# Minibinder side chains against a Roseateles 2'-5' RNA ligase family protein

Target, a 2'-5' RNA ligase family protein from Roseateles, possibly one domain of it: MSQRPDKFTDRLFFALRPDAAALASIQAACERLRAEQGLLGQPLKAEDLHITLHHLGDFVRFPTALADKAMAAAATVAAPAFEITLDQAASFKRRTVKNQPCVLLAGGAGLAALKAFHGQLSAALKAVDLYRYASFTPHLTLLHDAIAVEQQPVEPIRWAADEFVLVNTRLGTAEHEVLGRWPLAQQ

Starting minibinder, 91 residues: MVYIFRSPEELMEKLLKVPEFREEAEEILAEIRENNYDLGDDTEEVMEDLVELIMAKMREVGLYRYILDYRAVEDKEGNYYKGFVLVDIER

Predicted structure:
Amino acid sequence: MSQRPDKFTDRLFFALRPDAAALASIQAACERLRAEQGLLGQPLKAEDLHITLHHLGDFVRFPTALADKAMAAAATVAAPAFEITLDQAASFKRRTVKNQPCVLLAGGAGLAALKAFHGQLSAALKAVDLYRYASFTPHLTLLHDAIAVEQQPVEPIRWAADEFVLVNTRLGTAEHEVLGRWPLAQQ
Amino acid sequence: MVYIFRSPEELMEKLLKVPEFREEAEEILAEIRENNYDLGDDTEEVMEDLVELIMAKMREVGLYRYILDYRAVEDKEGNYYKGFVLVDIER
Repeated sequence: MSQRPDKFTDRLFFALRPDAAALASIQAACERLRAEQGLLGQPLKAEDLHITLHHLGDFVRFPTALADKAMAAAATVAAPAFEITLDQAASFKRRTVKNQPCVLLAGGAGLAALKAFHGQLSAALKAVDLYRYASFTPHLTLLHDAIAVEQQPVEPIRWAADEFVLVNTRLGTAEHEVLGRWPLAQQ
Repeated sequence: MVYIFRSPEELMEKLLKVPEFREEAEEILAEIRENNYDLGDDTEEVMEDLVELIMAKMREVGLYRYILDYRAVEDKEGNYYKGFVLVDIER
């Protein structure tokens, strides 16, 4: 098989998802930022709000064997639940695009636990050769806009990370499917 | 010689070792890290534009040895993923 494919159809990534109360608070924070900063970008839908842990890739078709390996690796991770706090807003400034991601940044006392968990997941993926090295600045994207938001505090939004998920996004329709979910220990 | 990288950070770690390009590579790598280019939120367009930036910077310093592309790459299991392909035309 040496043919170059035309189109990528599937995006796979691991993520943490906000609970219902956090989602409402995130959407309220997004609306305040849009009004205060004059942003025109369309907010992400509630179902699309997440913190990406690890991007596995964009694929021509669903990579069944790779997804099975990723899920098996995820099943080996044993980690405690921890609190997520989103307490700053900022834009990532990327000179390669016109519209910049406007994000909420993770912080607070739970940040060390989040980074430690990310390290455990990364090690599990590395063991099965699915690791893609990237610096980890945990964040949740609200929208994209040409106006960049300078980093600033927001009223903190907190929830318990008690599971993580593997998601497949169909790139043509933007439909999301949770392929697997794994609990973080409640103790 | 053809080098394949799955992430822009891995690509820039290679390019940091090219003396004629070290300063530019340091700047680009810092930007990638500070602005979180690689956590899966980005479109194919972001990485294609990054390739254009890197190639333009290489030409500015007179470095024509490398050709860079962001395209489908086949893994050992027959999956096609997007990757950076760096061709060294002098080796």

The site combined target strands, bearing Arg11, His55 to Phe59 and His139, with surrounding loops, including a basic stretch from Lys93 to Lys98. The binder faced it with helices, strands and a central loop running from Asn36 through Asp42. All structures and binding effects here were a model's plausible guesses, and none was measured. Each candidate was made from the best design so far, the reference, and compared with it.

## The central loop and the end of helix 2

Binding by the Tyr37 to Asp candidate was predicted to trail far behind that of the starting design. In the binder's central loop, Tyr37 had rested against target Arg94 and hydrogen-bonded to the backbone of target Arg95. With Asp, the model could not place the binder reliably. A negative charge might have looked suited to those arginines, but the ring's broad surface probably mattered more.

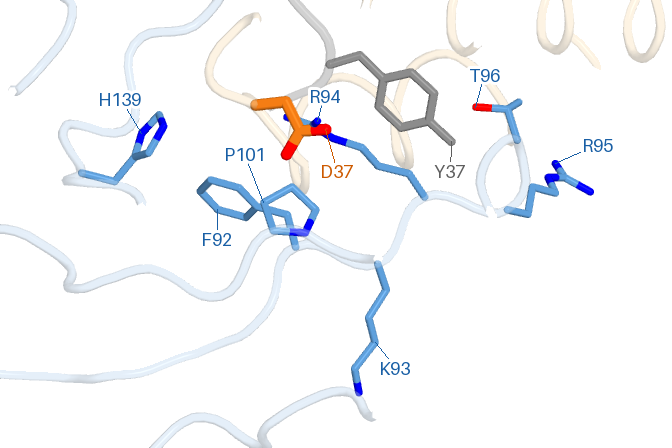
Tyr37 to Asp, overlaid on the earlier pose near target Arg94 and Arg95, with the old side chain gray, the new one orange and target residues blue. Each close-up shows one of several predicted models, with close polar atoms joined by dashes; some don't hold up in repeat predictions, and the text doesn't count them.

Next came Leu39 to Pro, and binding rose, per the model. The leucine had leaned on target His139. Proline gave that up, but its backbone hydrogen-bonded to target Arg11, and neighboring Gly40 gained a backbone bond to target His55. Proline restricts the backbone, so it plausibly held the loop in a shape suited to these bonds. This candidate became the reference.

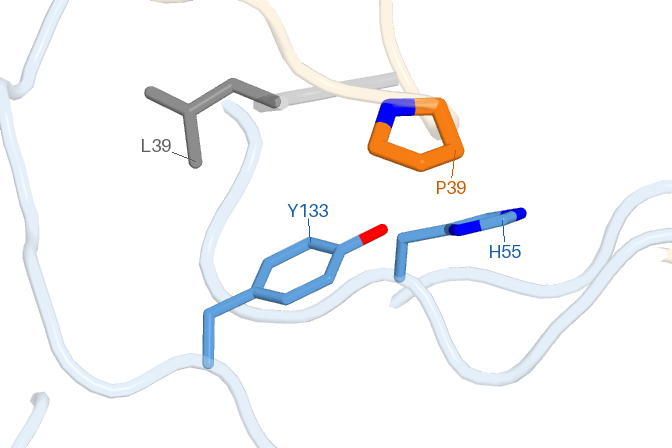
Leu39 to Pro near target His55 and Tyr133, with the old binder overlaid on the new pose.

The thing to know about Asn36 to Asp was that it greatly weakened the predicted interaction. Like Asn, Asp touched target Phe92 and bonded through its backbone to target Arg94. It even added contact with target Thr137 and a hydrogen bond to target His139. These contacts did not explain the drop, though tucking a charge beside an aromatic ring may have been costly.

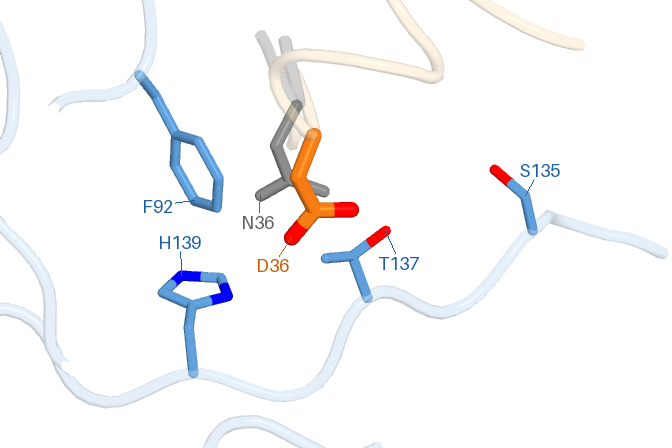
Asn36 to Asp beside target Phe92, Thr137 and His139.

Model output for Asp38 to Glu showed severely impaired binding. Asp38 had no lasting target contact in the reference, and Glu only grazed target Ala134 and Ser135. Meanwhile, binder Pro39, Gly40 and Asp41 lost their hydrogen bonds to target Arg11, His55 and His139, respectively. The shorter side chain may have been supporting the loop's shape.

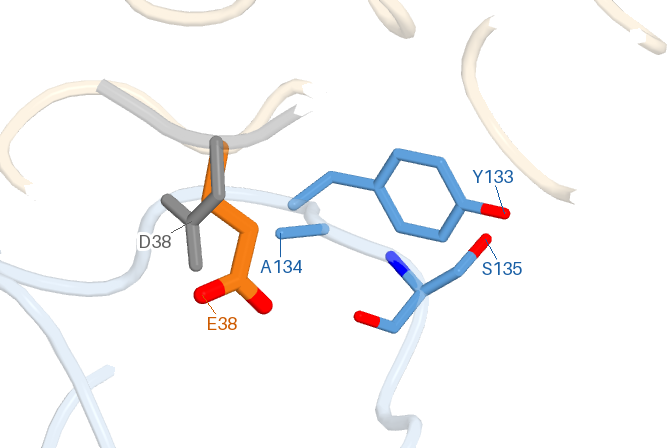
Asp38 to Glu near target Tyr133, Ala134 and Ser135.

Changing Asn36 to Gly together with Tyr80 to Glu seemed to hurt in the prediction. Gly kept the backbone bond to target Arg94 but lost contact with target Phe92. On strand 3, Glu80 still paired with and touched target Val60, but lacked the tyrosine's contacts with target Arg4 and Pro5. Either loss of packing could have been responsible.

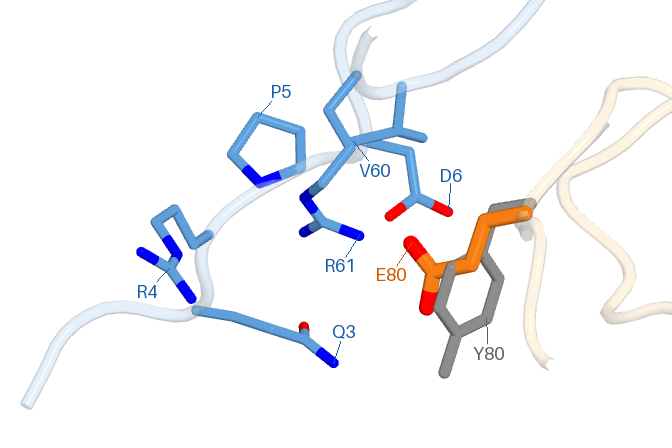
Tyr80 to Glu near target Arg4, Pro5 and Val60.

Given Asn35 to Asp, the candidate was expected to fall far short of the reference. At the end of helix 2, Asn35 had nestled against target Phe92 and Lys93, hydrogen-bonding to the Lys93 backbone and, through its own backbone, to target Arg94. Asp merely touched Arg94, and the bond from binder Pro39 to target Arg11 also went. An amide can donate a hydrogen bond where a carboxylate cannot, which likely outweighed any attraction to the basic loop.

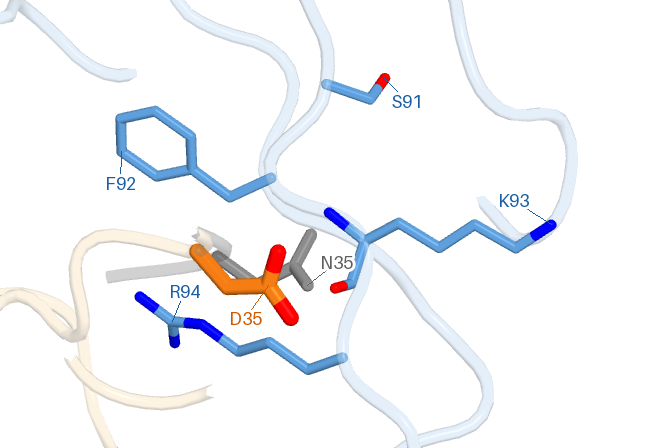
Asn35 to Asp beside target Phe92, Lys93 and Arg94.

## Strand 2 and the loop facing target Arg94

Modelled binding by the Asp75 to Phe candidate trailed that of the reference. Asp75, on strand 2, had made no consistent contact, whereas Phe reached target Leu66. However, binder Glu77 lost its salt bridge to target Lys69, Asn79 left target Phe59, and Asp42 lost its backbone bond to target Arg11. The new hydrophobic contact apparently did not repay these disturbances.

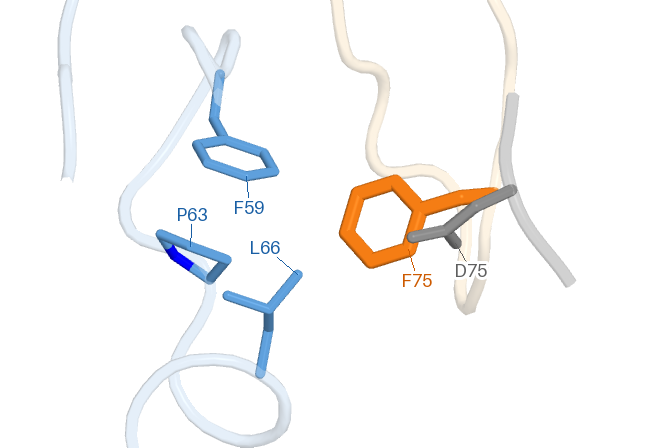
Asp75 to Phe near target Phe59, Pro63 and Leu66.

With Asp42 to Ala, predicted binding dropped. Alanine preserved this loop position's backbone bond to target Arg11 but could not replace the salt bridge to target Arg94, suggesting that a polar partner for that arginine was useful. Binder Arg6 also came near the like charge of target Arg132.

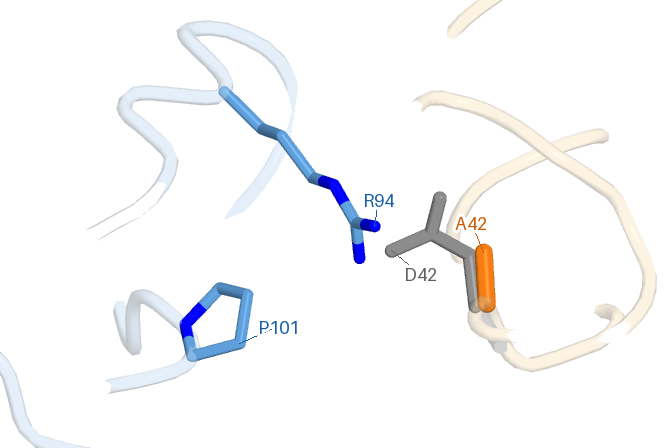
Asp42 to Ala near target Arg94 and Pro101.

The point about Tyr37 to Gly was that it sharply weakened the modelled interaction. Contact with target Arg94 gave way to a faint brush with target Ser135, and the binder shifted. Its Glu9 lost hydrogen bonding to Ser135, and its Asn35 came off target Lys93. As with Asp here, removing the ring appeared to unseat the wider interface.

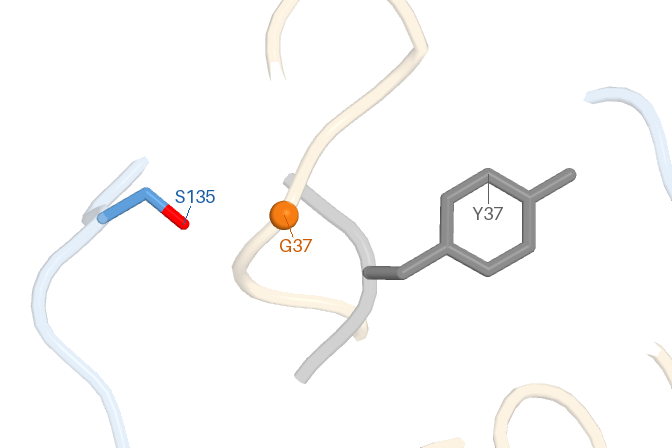
Tyr37 to Gly near target Ser135, with the old binder overlaid on the new pose.

## Strand 3

For Asn79 to Tyr, the model reported improved binding. The asparagine on strand 3 had touched target Phe59, while the tyrosine lay against target Arg61 and Pro63. Aromatic rings often pack well on proline and on arginine's long side chain, a likely reason for the gain. Binder Glu45 also picked up a hydrogen bond to target Asn99, and Val46 met target Arg94. The reference now carried Pro39 and Tyr79.

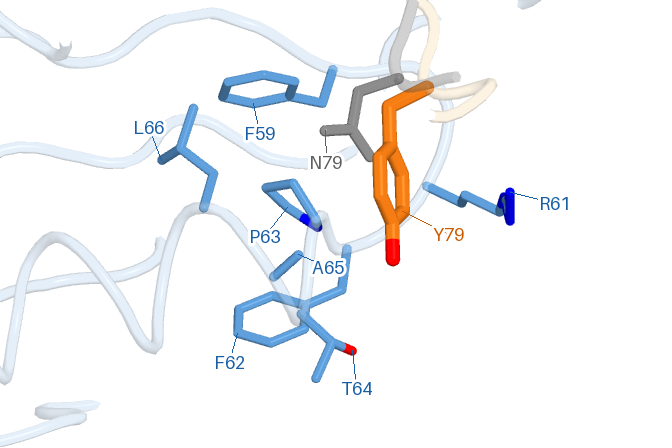
Asn79 to Tyr near target Phe59, Arg61 and Pro63.

The Lys82 to Ala replacement seemed to help, according to the model. Both residues touched target Phe8 and paired backbone to backbone with target Asp58. Elsewhere, binder Glu44 gained contact with Phe8 and Tyr37 regained its bond to the target Arg95 backbone, although Glu45 and Val46 lost their contacts with target Asn99, and Val46 left target Arg94. Trimming the lysine perhaps relieved crowding around Phe8. Ala82 was carried forward.

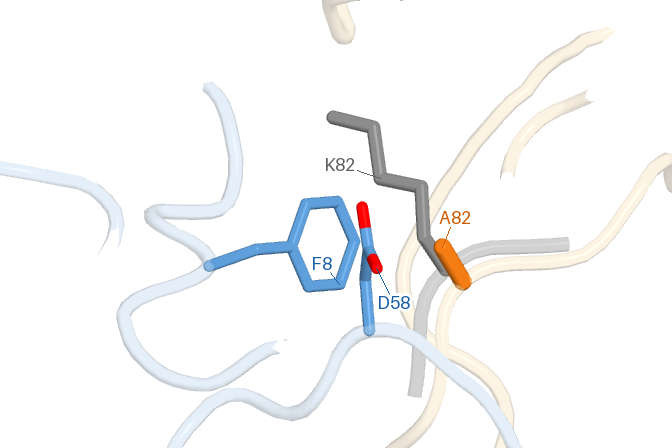
Lys82 to Ala beside target Phe8 and Asp58.

## Around target Ser135 and Phe8

Given Arg33 to Asn, the candidate was expected to roughly equal the reference. On helix 2, the arginine had only skimmed target Tyr133 and Ser135, and Asn formed a hydrogen bond to Ser135. That gain may have been offset by binder Glu9 no longer packing against the serine and Tyr37 losing its bond to target Arg95. Arg33 stayed.

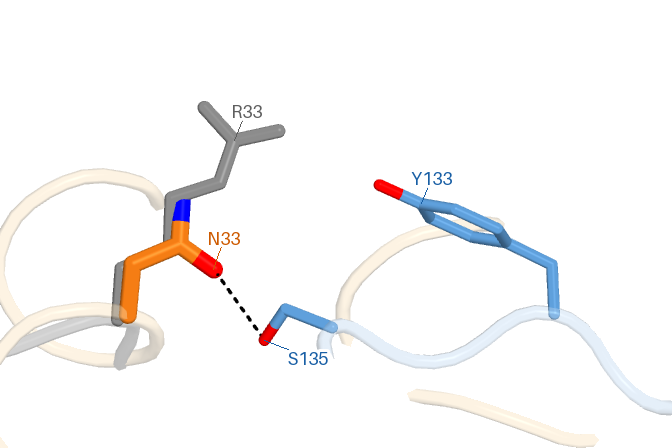
Arg33 to Asn near target Tyr133 and Ser135.

Binding by the candidate combining Glu44 to Lys and Ala72 to Tyr was computed to lag far behind the reference. On helix 3, Lys44 gave up the glutamate's contact with target Phe8 and just reached the similarly charged target Arg4. On strand 2, Tyr72 touched Phe8 as Ala had. Binder Ser7 and Glu10 lost contacts with target Tyr133, and Tyr37 its bond to target Arg95. Repulsion and crowding were both plausible, but the pair could not separate them.

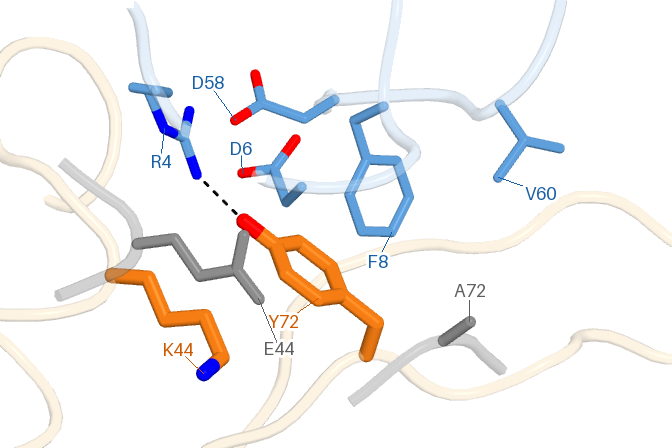
Glu44 to Lys and Ala72 to Tyr near target Arg4, Phe8 and Val60.

Ala72 to Val was then tried alone, and binding fell steeply, per the model. Valine kept contact with target Phe8 and added target Val60. The central loop's bonds rearranged, with Asp41 bonding to target Arg11 and Thr43 to target Arg11 and Asp58, while Pro39 and Gly40 lost their bonds to target Arg11 and His55. Binder Ser7 also let go of target Tyr133. Even modest bulk at position 72 seemed to disturb the fit.

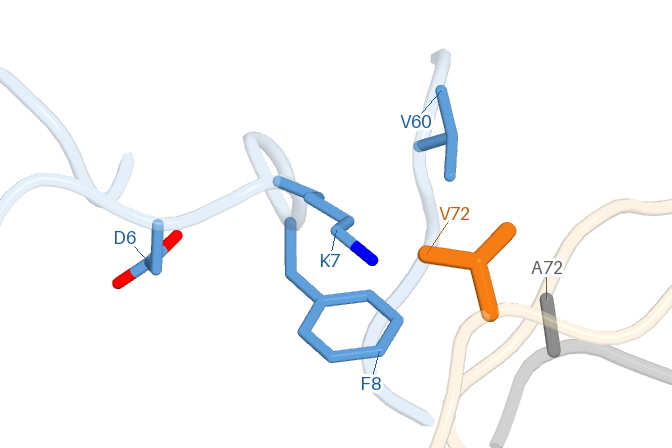
Ala72 to Val beside target Phe8 and Val60.

## The central loop, strand 2 and helix 2

The thing about Asp42 to Ser was that it left the predicted interaction about the same. Serine kept the backbone bond to target Arg11 and replaced the salt bridge to target Arg94 with a hydrogen bond. Set beside the alanine result, this suggested that the position needed a hydrogen-bonding side chain more than a full charge. The reference kept Asp42.

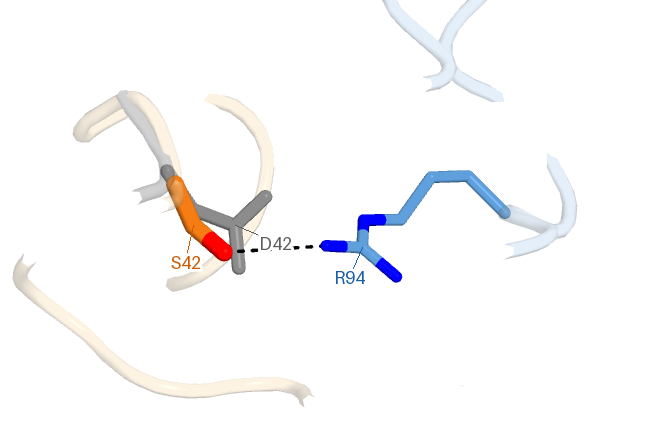
Asp42 to Ser beside target Arg94.

Model output for Asp41 to Thr plus Arg71 to Trp indicated essentially unaltered binding. Thr41 exchanged a hydrogen bond to target His139 for contact with target Phe92. On strand 2, Trp71 met target Gln3, where Arg had scarcely reached target Phe8. Binder Asp38 gained a salt bridge to target Arg132, while Gly40 lost its bond to target His55. The trades may have cancelled, and neither replacement was retained.

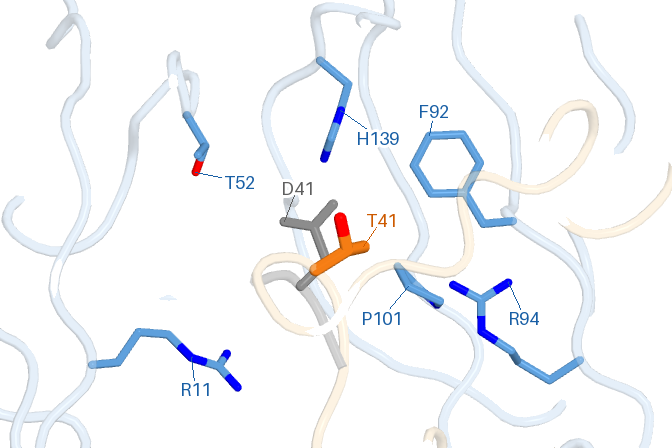
Asp41 to Thr near target Arg11, Phe92 and His139.

Replacing Glu26 with Arg and Ile28 with Leu seemed to help predicted binding. Neither helix 2 position held a persistent target contact before or after. Binder Glu45 and Val46 regained their contacts with target Asn99, while Tyr37 lost its bond to target Arg95. Any benefit was presumably indirect, perhaps through helix packing, and could not be assigned to either replacement. Both entered the reference.

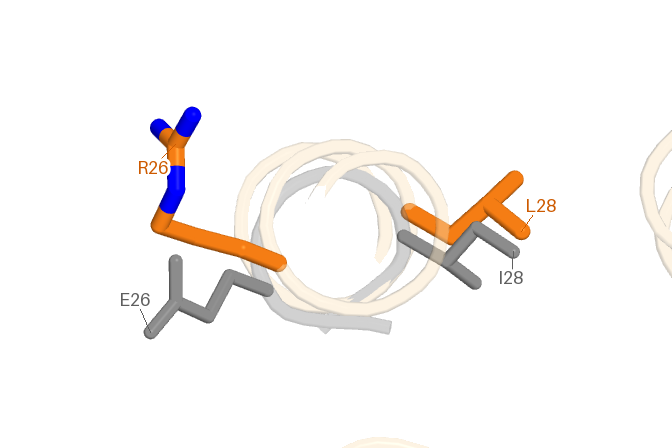
Glu26 to Arg and Ile28 to Leu, with no target residue near enough to be drawn.

Given Tyr37 to Pro, the candidate was expected to fall short of the reference. Proline touched target Ser135 instead of Arg94. Binder Pro39 and Gly40 lost their bonds to target Arg11 and His55, and Glu45 its salt bridge to target Lys98. New contacts, including binder Val46 with target Val97, apparently did not compensate for losing the tyrosine.

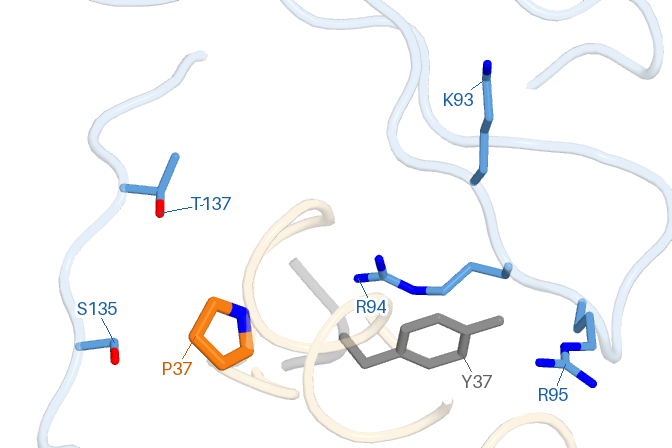
Tyr37 to Pro near target Arg94, Ser135 and Thr137.

## The whole interface

The best design carried Glu26 to Arg, Ile28 to Leu, Leu39 to Pro, Asn79 to Tyr and Lys82 to Ala. It was predicted to bind far better than the start, with a confidently modelled interface.

Final sequence: MVYIFRSPEELMEKLLKVPEFREEARELLAEIRENNYDPGDDTEEVMEDLVELIMAKMREVGLYRYILDYRAVEDKEGYYYAGFVLVDIER

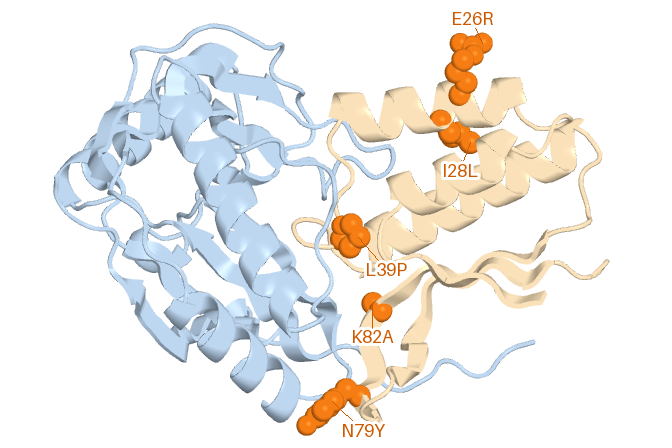
The final complex, with the target pale blue, the binder pale orange and side chains that differ from the start as orange spheres.

Against target Phe92 to Arg94, the predictions favored neutral amides at binder positions 35 and 36, tyrosine at 37, and Asp or Ser at 42. They favored Asp over Glu at 38, and proline at 39, in a loop whose backbone bonded to target Arg11 and His55. Along strand 3, which paired with target Asp58 and Val60, they favored tyrosine at 79 against target Pro63. Beside target Phe8, they preferred alanine at both 72 and 82. Binder Glu31, Glu44, Glu45, Glu48 and Glu77 complemented basic target residues in the final model, though none was tested alone.

The predictions argued against Asp at 35 to 37 despite the nearby positive charge, against removing the Tyr37 ring, and against Ala at 42, added bulk at 72 or Phe at 75. Above all, they favored preserving the central loop's fit over collecting extra contacts.